# Side-chain swaps in a minibinder against an IS200/IS605 transposase

A tyrosine on one of the target's strands offers a binder two kinds of contact: a backbone to pair with and an aromatic ring to pack against. The target is an IS200/IS605 family transposase from Bifidobacterium callitrichidarum, possibly one domain of it, and the binder has 64 residues.

Target sequence: MIMVYDCLMEENWNDWRTGRHVVYNLRAHIILTPKYRREIMTRRVTRLLEQVFGEVCTRFECTLESFEAIQGHAHLLIGYTPKTQLSTLIMSLKTNSSKQLRDQHWPETDQAFHDKHFWTPSYCIAAAGEDPIETMNQYIENQDKPRRKYDKKQRS

Starting binder: EKKYRVEPHQPHPKSSESKKLSKFLEKYLDENGKVVVKEKDLDDFINKALKLGVFLIINIPPDQ

Structure prediction before any mutation:
């Protein structure tokens, strides 16, 4: 007996034939790195980041499909469109999240805002489903070495 | 004019894809062999590179 499963899936995708299928299938995995890594990515910081990232994505007619803080890095899965200016979107994600975090005055972010930058200058972007997340984290860490909160010359 | 240093990386290196990537990148190489992309070209560059199955590290230059 042949399952009708494939036919039902095609009916569920009727909207995509107007060109929206191409729009909904474009997804990027983006990694943003805070200067202080895990020390700054507390639960309340990541909760605010997710809220802000979602709002920014919506303004760009994109969708924040998932957000996780993994090993001190912000990992975003974003559904975008062929018209989306990805570098502009990423700059807006950094700028808006940094402003919202600064306005909270939470102690774990004090050093980052004393140094004027919450995020490192680099970011990573890939088409969704291409790469192991940990490999991408290591590559971006090698670009932007974390700034220590304290002098490395502490006695051991 | 603002320029961005880009580091493309192939997570699954296949010889045919490596050749397509190298050919795509040739027009963005500076005199030192580094990939540099003008700000006006960056969004088009990202879109085309992602279709080649690479991940990109985009480095925002320091103040100019």
């Amino acid at each position: 007996m042949i399952m009708v499963y494939d036919c039902l899936m095609e009916e569920n995708w009727n909207d995509w034939r107007t060109g929206r299928h191409v729009v909904y299938n474009l997804r990027a995995h983006i990694i943003l790195t805070p200067k202080y890594r895990r020390e700054i990515m507390t639960r309340r910081v990541t909760r605010l980041l997710e809220q802000v990232f979602g709002e920014v994505c919506t303004r760009f007619e994109c969708t924040l499909e998932s957000f996780e803080a993994i090993q001190g890095h912000a990992h975003l899965l974003i559904g975008y469109t062929p018209k989306t200016q990805l570098s502009t979107l990423i700059m807006s994600l950094k700028t808006n999240s940094s402003k919202q975090l600064r306005d909270q005055h939470w102690p774990e972010t004090d050093q980052a805002f004393h140094d004027k930058h919450f995020w490192t200058p680099s970011y990573c972007i890939a088409a969704a489903g291409e790469d192991p997340i940990e490999t991408m984290n290591q590559y971006i860490e090698n670009q932007d070495k974390p700034r220590r909160k304290y002098d490395k010359k502490q006695r051991s | 004019e603002k320029k961005y240093r880009v580091e493309p990386h192939q997570p699954h290196p296949k010889s045919s894809e490596s050749k397509k990537l190298s050919k795509f990148l040739e027009k963005y190489l500076d005199e030192n062999g580094k990939v540099v992309v003008k700000e006006k070209d960056l969004d088009d560059f990202i879109n085309k590179a992602l279709k080649l199955g690479v991940f990109l590290i985009i480095n925002i230059p320091p103040d100019q």

That tyrosine is Y123. At the start, the binder's third strand pairs with it and with target I125, while the binder's second helix lies against target Q85, L86 and S87. The binder's first strand reaches the target helix bearing Y139 and Q143.

All structures and binding effects here come from computation, not experiment. Each design applies swaps to the running best, initially the starting binder. Swaps always name binder residues, and any position above 64 is the target's.

## Design 1

Binder I58, in the third strand, lies against target Y123. What does I58F do?

Prediction: Affinity falls. Both residues pack on Y123 and hydrogen-bond to its backbone, so the contacts do not explain the loss. The larger ring may fit less comfortably than isoleucine.

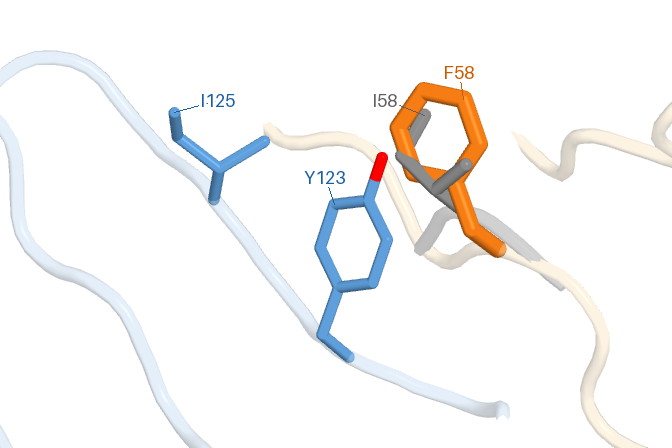
I58F beside target Y123 and I125, with the old side chain gray, the new one orange and target residues blue. The close-ups each come from a single predicted structure, whose polar contacts are dashed; the discussion ignores those that don't recur across predictions.

## Design 2

What follows from L25G, in the binder's first helix?

Prediction: The predicted affinity drops. Neither residue makes steady contact with the target. Glycine is a poor helix former and removes a hydrophobic side chain, so the cost plausibly lies in the binder's own fold.

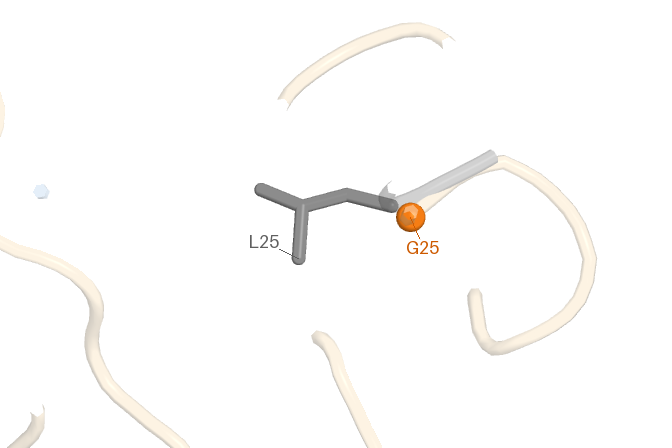
L25G, with the old binder laid onto the new pose and no target residue close enough to draw.

## Design 3

How does P8V, in the binder's first strand, affect binding?

Prediction: Predicted affinity rises, and this becomes the running best. Neither proline nor valine has a steady target contact. Valine suits strands and restores a backbone NH, which may help support the neighboring interface residues E7 and H9.

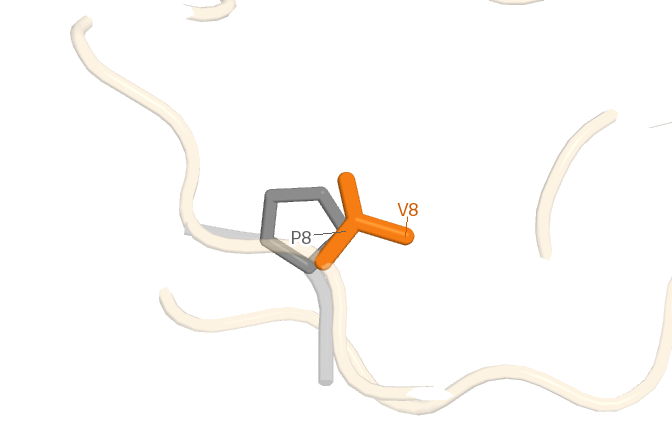
P8V, with no target residue close enough to draw.

## Design 4

What happens with L42A+N59A, which shortens side chains in the second helix and third strand?

Prediction: Predicted affinity falls sharply. Binder L42 packs on S87, whereas alanine only grazes it. Position 59 trades its hydrogen bond to S122 for packing and backbone pairing with Y123. The pose shifts, and although some hydrogen bonds form elsewhere, binder L50 leaves I125 and A126 and D43 loses a bond to S87. Either swap could be responsible.

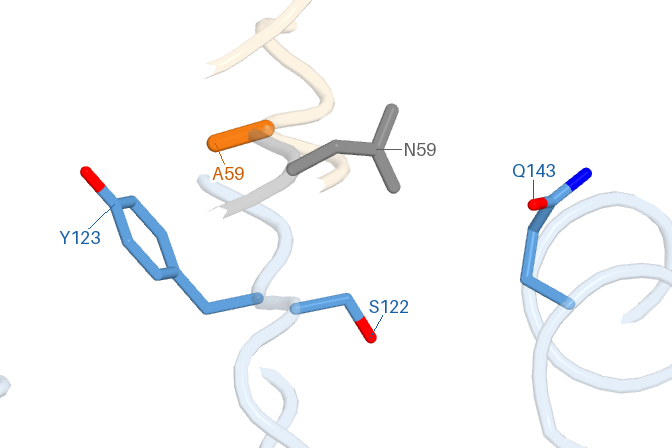
N59A with target S122, Y123 and Q143.

## Design 5

Binder H9 rests on Y139, and I60 begins the final loop. How does H9F+I60P fare?

Prediction: There is a rise in predicted affinity, so both swaps join P8V in the running best. Phenylalanine keeps the packing on Y139 with a less polar ring. Proline packs on P121, which isoleucine only brushes, and may stiffen the strand's exit. Their separate shares are unknown.

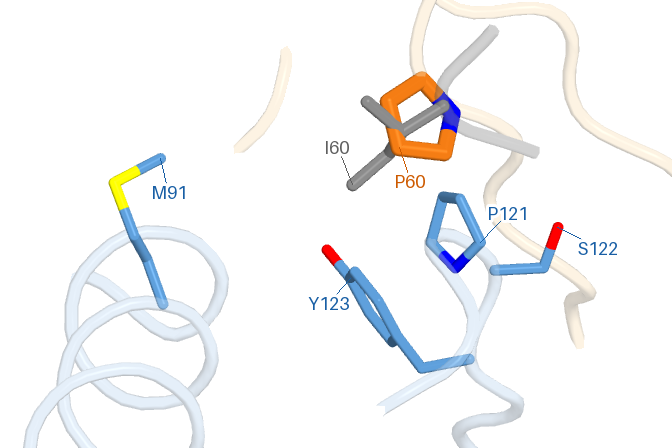
I60P with target M91, P121, S122 and Y123.

## Design 6

E7S+D63K removes two acidic side chains near the binder's ends. What is the effect?

Prediction: Affinity is predicted to fall. Serine hydrogen-bonds to Q143 where glutamate packs against it, and position 63 stays at the fringe of H117. Binder N59 loses its bond to S122. The new hydrogen bond apparently does not offset the changes in packing or charge.

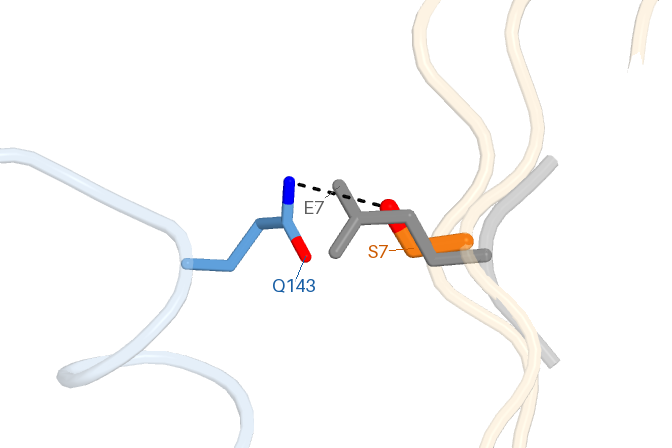
E7S with target Q143.

## Design 7

Binder D43 hydrogen-bonds to S87 and to the backbone of L86 and S87. What does D43N+N59F do?

Prediction: The fall in predicted affinity is large. Asparagine keeps the backbone bonds and adds bonds to Q85 and T88, but lacks aspartate's charge, which generally suits exposed NH groups at the start of a helix. F59 packs on S122 instead of hydrogen-bonding, and binder E7 leaves Q143. Neither swap is isolated, but extra hydrogen bonds clearly do not guarantee a gain.

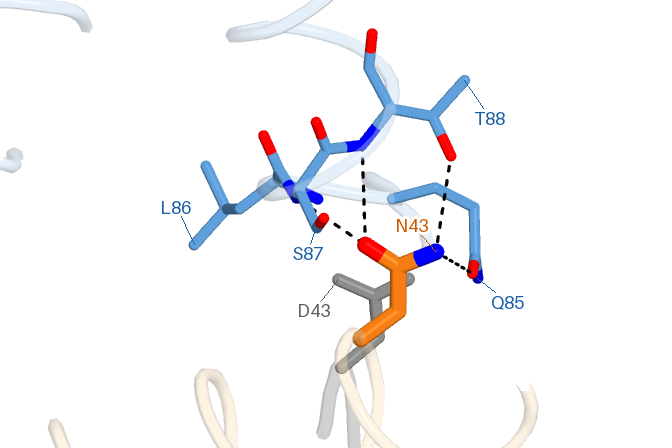
D43N with target Q85, L86, S87 and T88.

## Design 8

F9Y+L42Q adds polar groups to the first strand and second helix. Does binding change?

Prediction: Predicted affinity holds about level, and the running best stays. Tyrosine packs on Y139 as phenylalanine does. Glutamine keeps the packing on S87 and adds a hydrogen bond to Y123. Binder D43 loses its bond to the L86 backbone and N59 its bond to S122, so gains and losses may cancel.

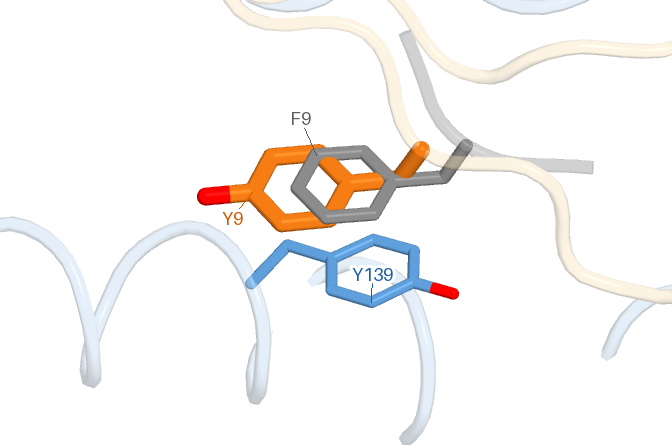
F9Y with target Y139.

## Design 9

D44K+P60I reverses a charge in the second helix and restores the original loop residue. What results?

Prediction: Predicted affinity falls steeply. Position 44 has no steady target contact in either form, and isoleucine, like proline, packs on P121. The contacts leave the loss unexplained. A looser loop or less favorable electrostatics could contribute.

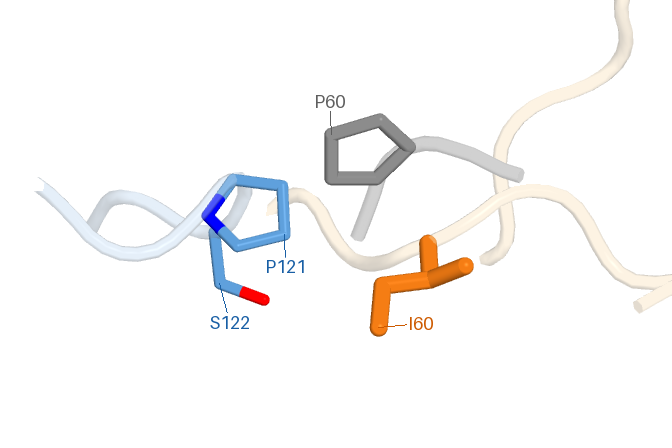
P60I with target P121 and S122, the old binder laid onto the new pose.

## Design 10

Binder F55 packs on A126, M136 and Y139. How does V54A+F55E compare?

Prediction: This design has lower predicted affinity. Glutamate keeps A126, reaches P132 and hydrogen-bonds to T135, but gives up M136 and Y139. Alanine loses valine's faint contacts, and binder F9 moves off Y139 toward T135 and Q138. A carboxylate is probably a poor substitute for a ring on this largely hydrophobic patch, especially near acidic D131.

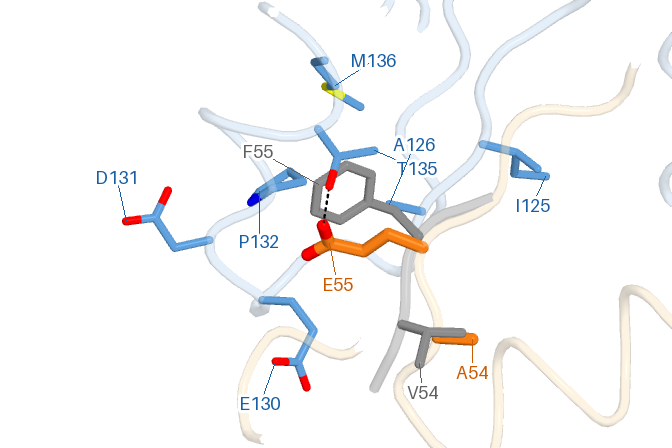
V54A+F55E with target residues including A126, D131, P132, T135 and M136.

## Design 11

What comes of L50Q+I58V, in the second helix and third strand?

Prediction: Predicted affinity declines. Leucine packs on I125 and A126, while glutamine only skims the area, and binder L56 also loses its packing on I125. Valine preserves both kinds of contact with Y123. Poorer hydrophobic cover of I125 is a likely cause, though the smaller valine may contribute.

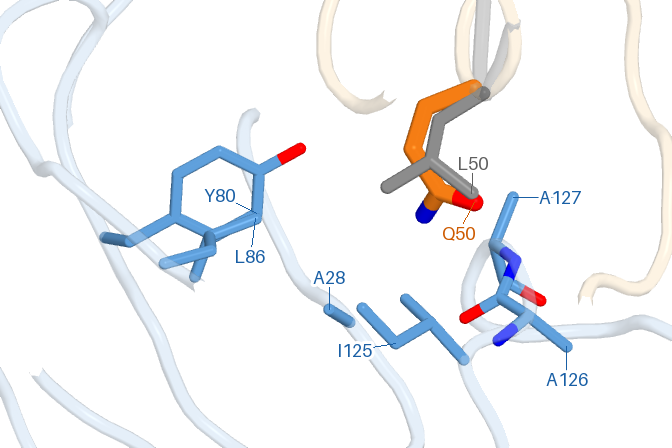
L50Q with target A28, Y80, L86, I125, A126 and A127.

## Design 12

F9T+E26K removes a ring from the first strand and reverses a charge in the first helix. What happens?

Prediction: Little changes in predicted affinity, and neither swap is kept. Threonine still packs on Y139, position 26 remains without steady target contact, and binder N59 gains a hydrogen bond to Q143. Position 9 appears not to require a ring.

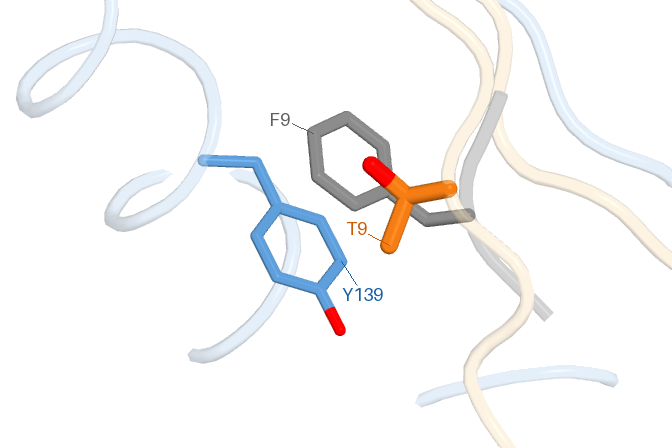
F9T with target Y139.

## Design 13

What does N47Q+F55E do, pairing a longer amide in the second helix with an acid in the third strand?

Prediction: A large fall in predicted affinity follows. The pose shifts, and neither new residue holds a steady contact. Position 55 loses A126, M136 and Y139, while binder F9 leaves Y139 and E7 leaves Q143. Since N47 is only marginally in contact and design 10 shares F55E, glutamate is the likelier cause.

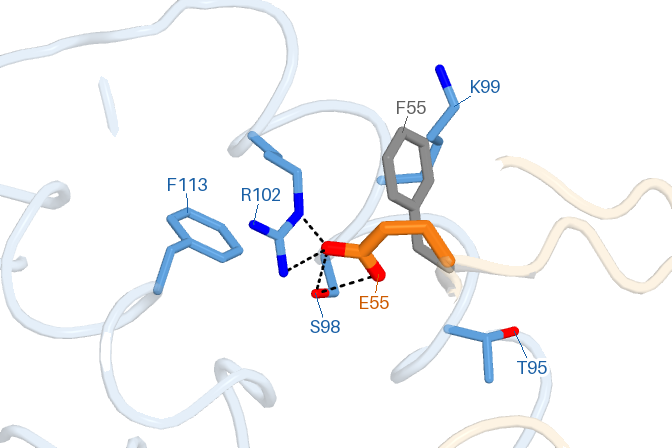
F55E with target T95, S98, K99, R102 and F113, the old binder laid onto the new pose.

## Design 14

Binder N47 lies near Y80, T84 and L86. What is the effect of N47D alone?

Prediction: Predicted affinity is essentially unchanged, and the running best stands. Asparagine brushes all three residues and aspartate only L86. This position seems peripheral enough to accept a charge.

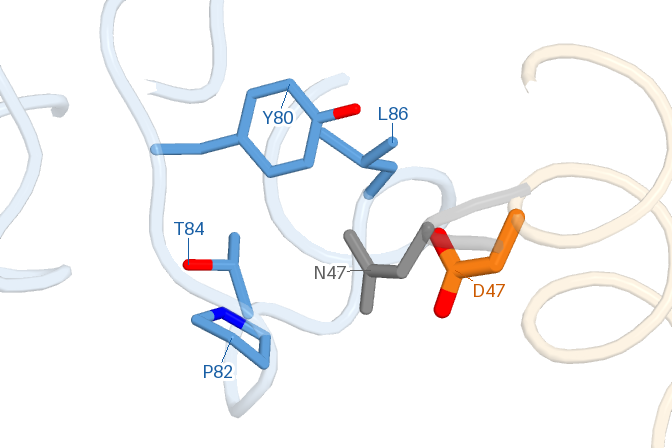
N47D with target Y80, P82, T84 and L86.

## Design 15

How does L50T, a shorter and more polar residue in the second helix, perform?

Prediction: Predicted affinity falls. Threonine packs on A126 and A127 but no longer on I125. With no second swap involved, this supports the inference from design 11 that leucine's nonpolar reach to I125 matters.

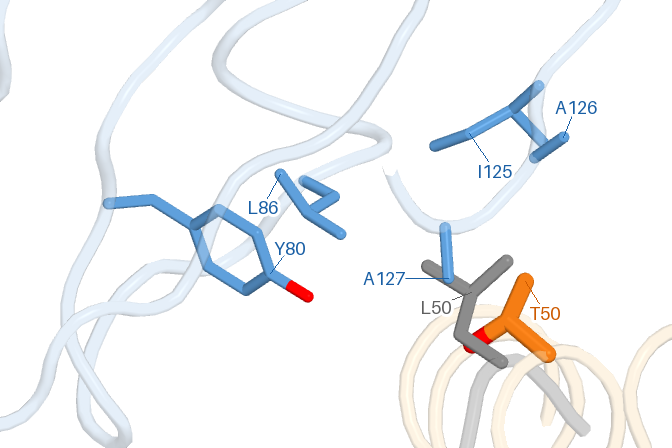
L50T with target Y80, L86, I125, A126 and A127.

## Design 16

D43H+I57V puts a ring in the second helix and trims a third-strand side chain. What follows?

Prediction: The pair lowers predicted affinity. Histidine still packs on Q85 and bonds to the T84 backbone, but aspartate's bonds to L86 and S87 disappear. Valine loses isoleucine's packing on Y139 and Q143, and binder I46 leaves I125. Either swap could account for the decline.

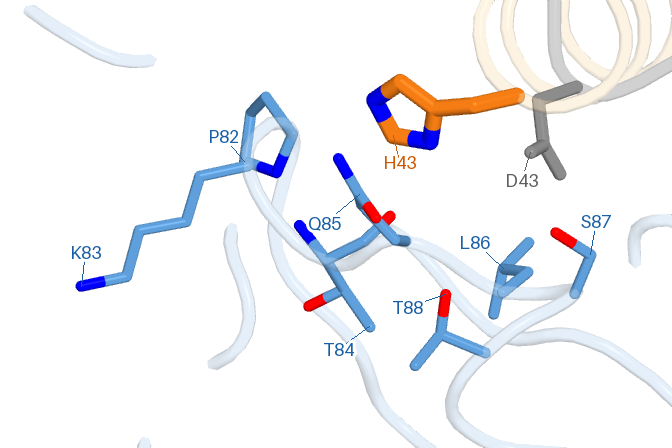
D43H with target residues including T84, Q85, L86 and S87.

## Design 17

Binder I46 packs on L86 and I125. How does F9Y+I46A fare?

Prediction: Predicted affinity stays about the same, so the running best is retained. Alanine loses both contacts, and binder L42 comes off S87. Tyrosine keeps Y139 and adds packing and a hydrogen bond with R147. That gain may mask a loss, or I46 may matter less than its contacts suggest.

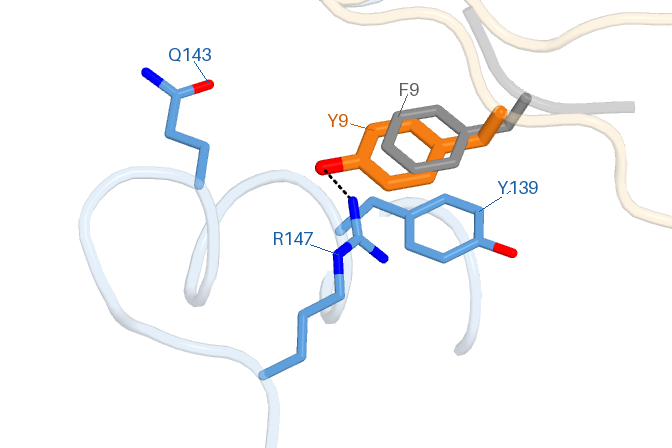
F9Y with target Y139, Q143 and R147.

## Design 18

What happens when V54N+F55R brings a positive charge near target D131?

Prediction: Predicted affinity goes down. Arginine forms a salt bridge with D131 and packs on A126 and Y139, but loses M136. Asparagine, like valine, only grazes A126 and A127. The pose shifts, with binder I46 leaving I125 and E7 leaving Q143. The salt bridge apparently cannot make up for the disturbed packing.

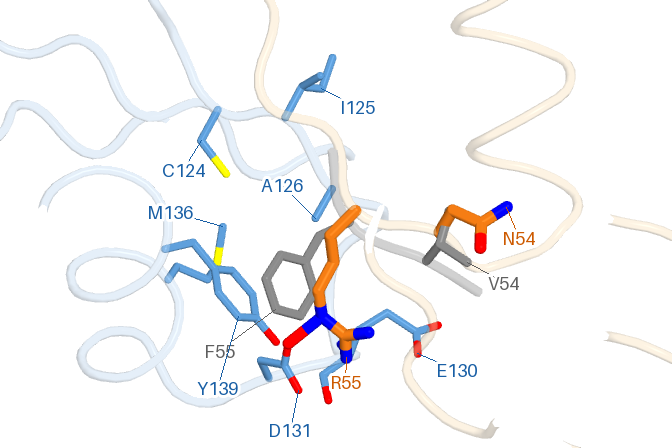
V54N+F55R with target residues including A126, D131, M136 and Y139.

## Design 19

L42I+F55Y reshapes a side chain in the second helix and adds a hydroxyl in the third strand. What is the result?

Prediction: Predicted affinity rises, making this the running best. Tyrosine keeps A126 and M136 and, though it no longer packs on Y139, packs on and hydrogen-bonds to D131. Isoleucine touches S87 more lightly than leucine, and binder N59 loses its bond to S122. A ring with a polar tip plausibly suits this patch, but the two swaps are not separated.

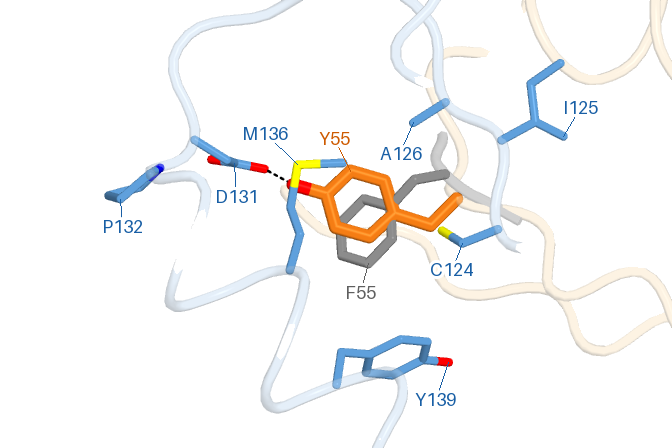
F55Y with target residues including A126, D131, M136 and Y139.

## What this target wants

The overall best is design 19, carrying P8V+H9F+L42I+F55Y+I60P. Its predicted affinity is far above that of the starting binder, and its interface is modelled with confidence.

Final binder: EKKYRVEVFQPHPKSSESKKLSKFLEKYLDENGKVVVKEKDIDDFINKALKLGVYLIINPPPDQ

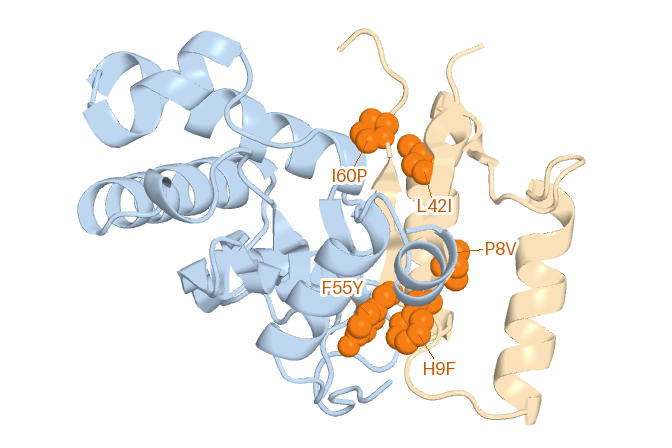
The whole final complex, with the target pale blue, the binder pale orange and side chains that differ from the start as orange spheres.

The predictions favor a hydrophobic strand paired with the target's own. Binder L56 and I58 bond to the backbones of I125 and Y123 and pack on their side chains, while I57 meets Y139 and I140. Position 55 favors an aromatic ring against A126 and M136, with tyrosine also reaching D131. In the second helix, they favor leucine at 50 to cover I125 and aspartate at 43 to accept hydrogen bonds from L86 and S87. Around this core, the favored design has valine at 8 and proline at 60, the latter against P121 and Y123. Positions 9 and 47 appear more tolerant.

The predictions disfavor phenylalanine at 58, polar residues at 50 and glycine at 25. Designs with a charge at 55, or with D43 or N59 replaced, also lose predicted affinity, though each carries a second swap. Across these designs, a new polar contact seems most useful when the hydrophobic packing around it survives.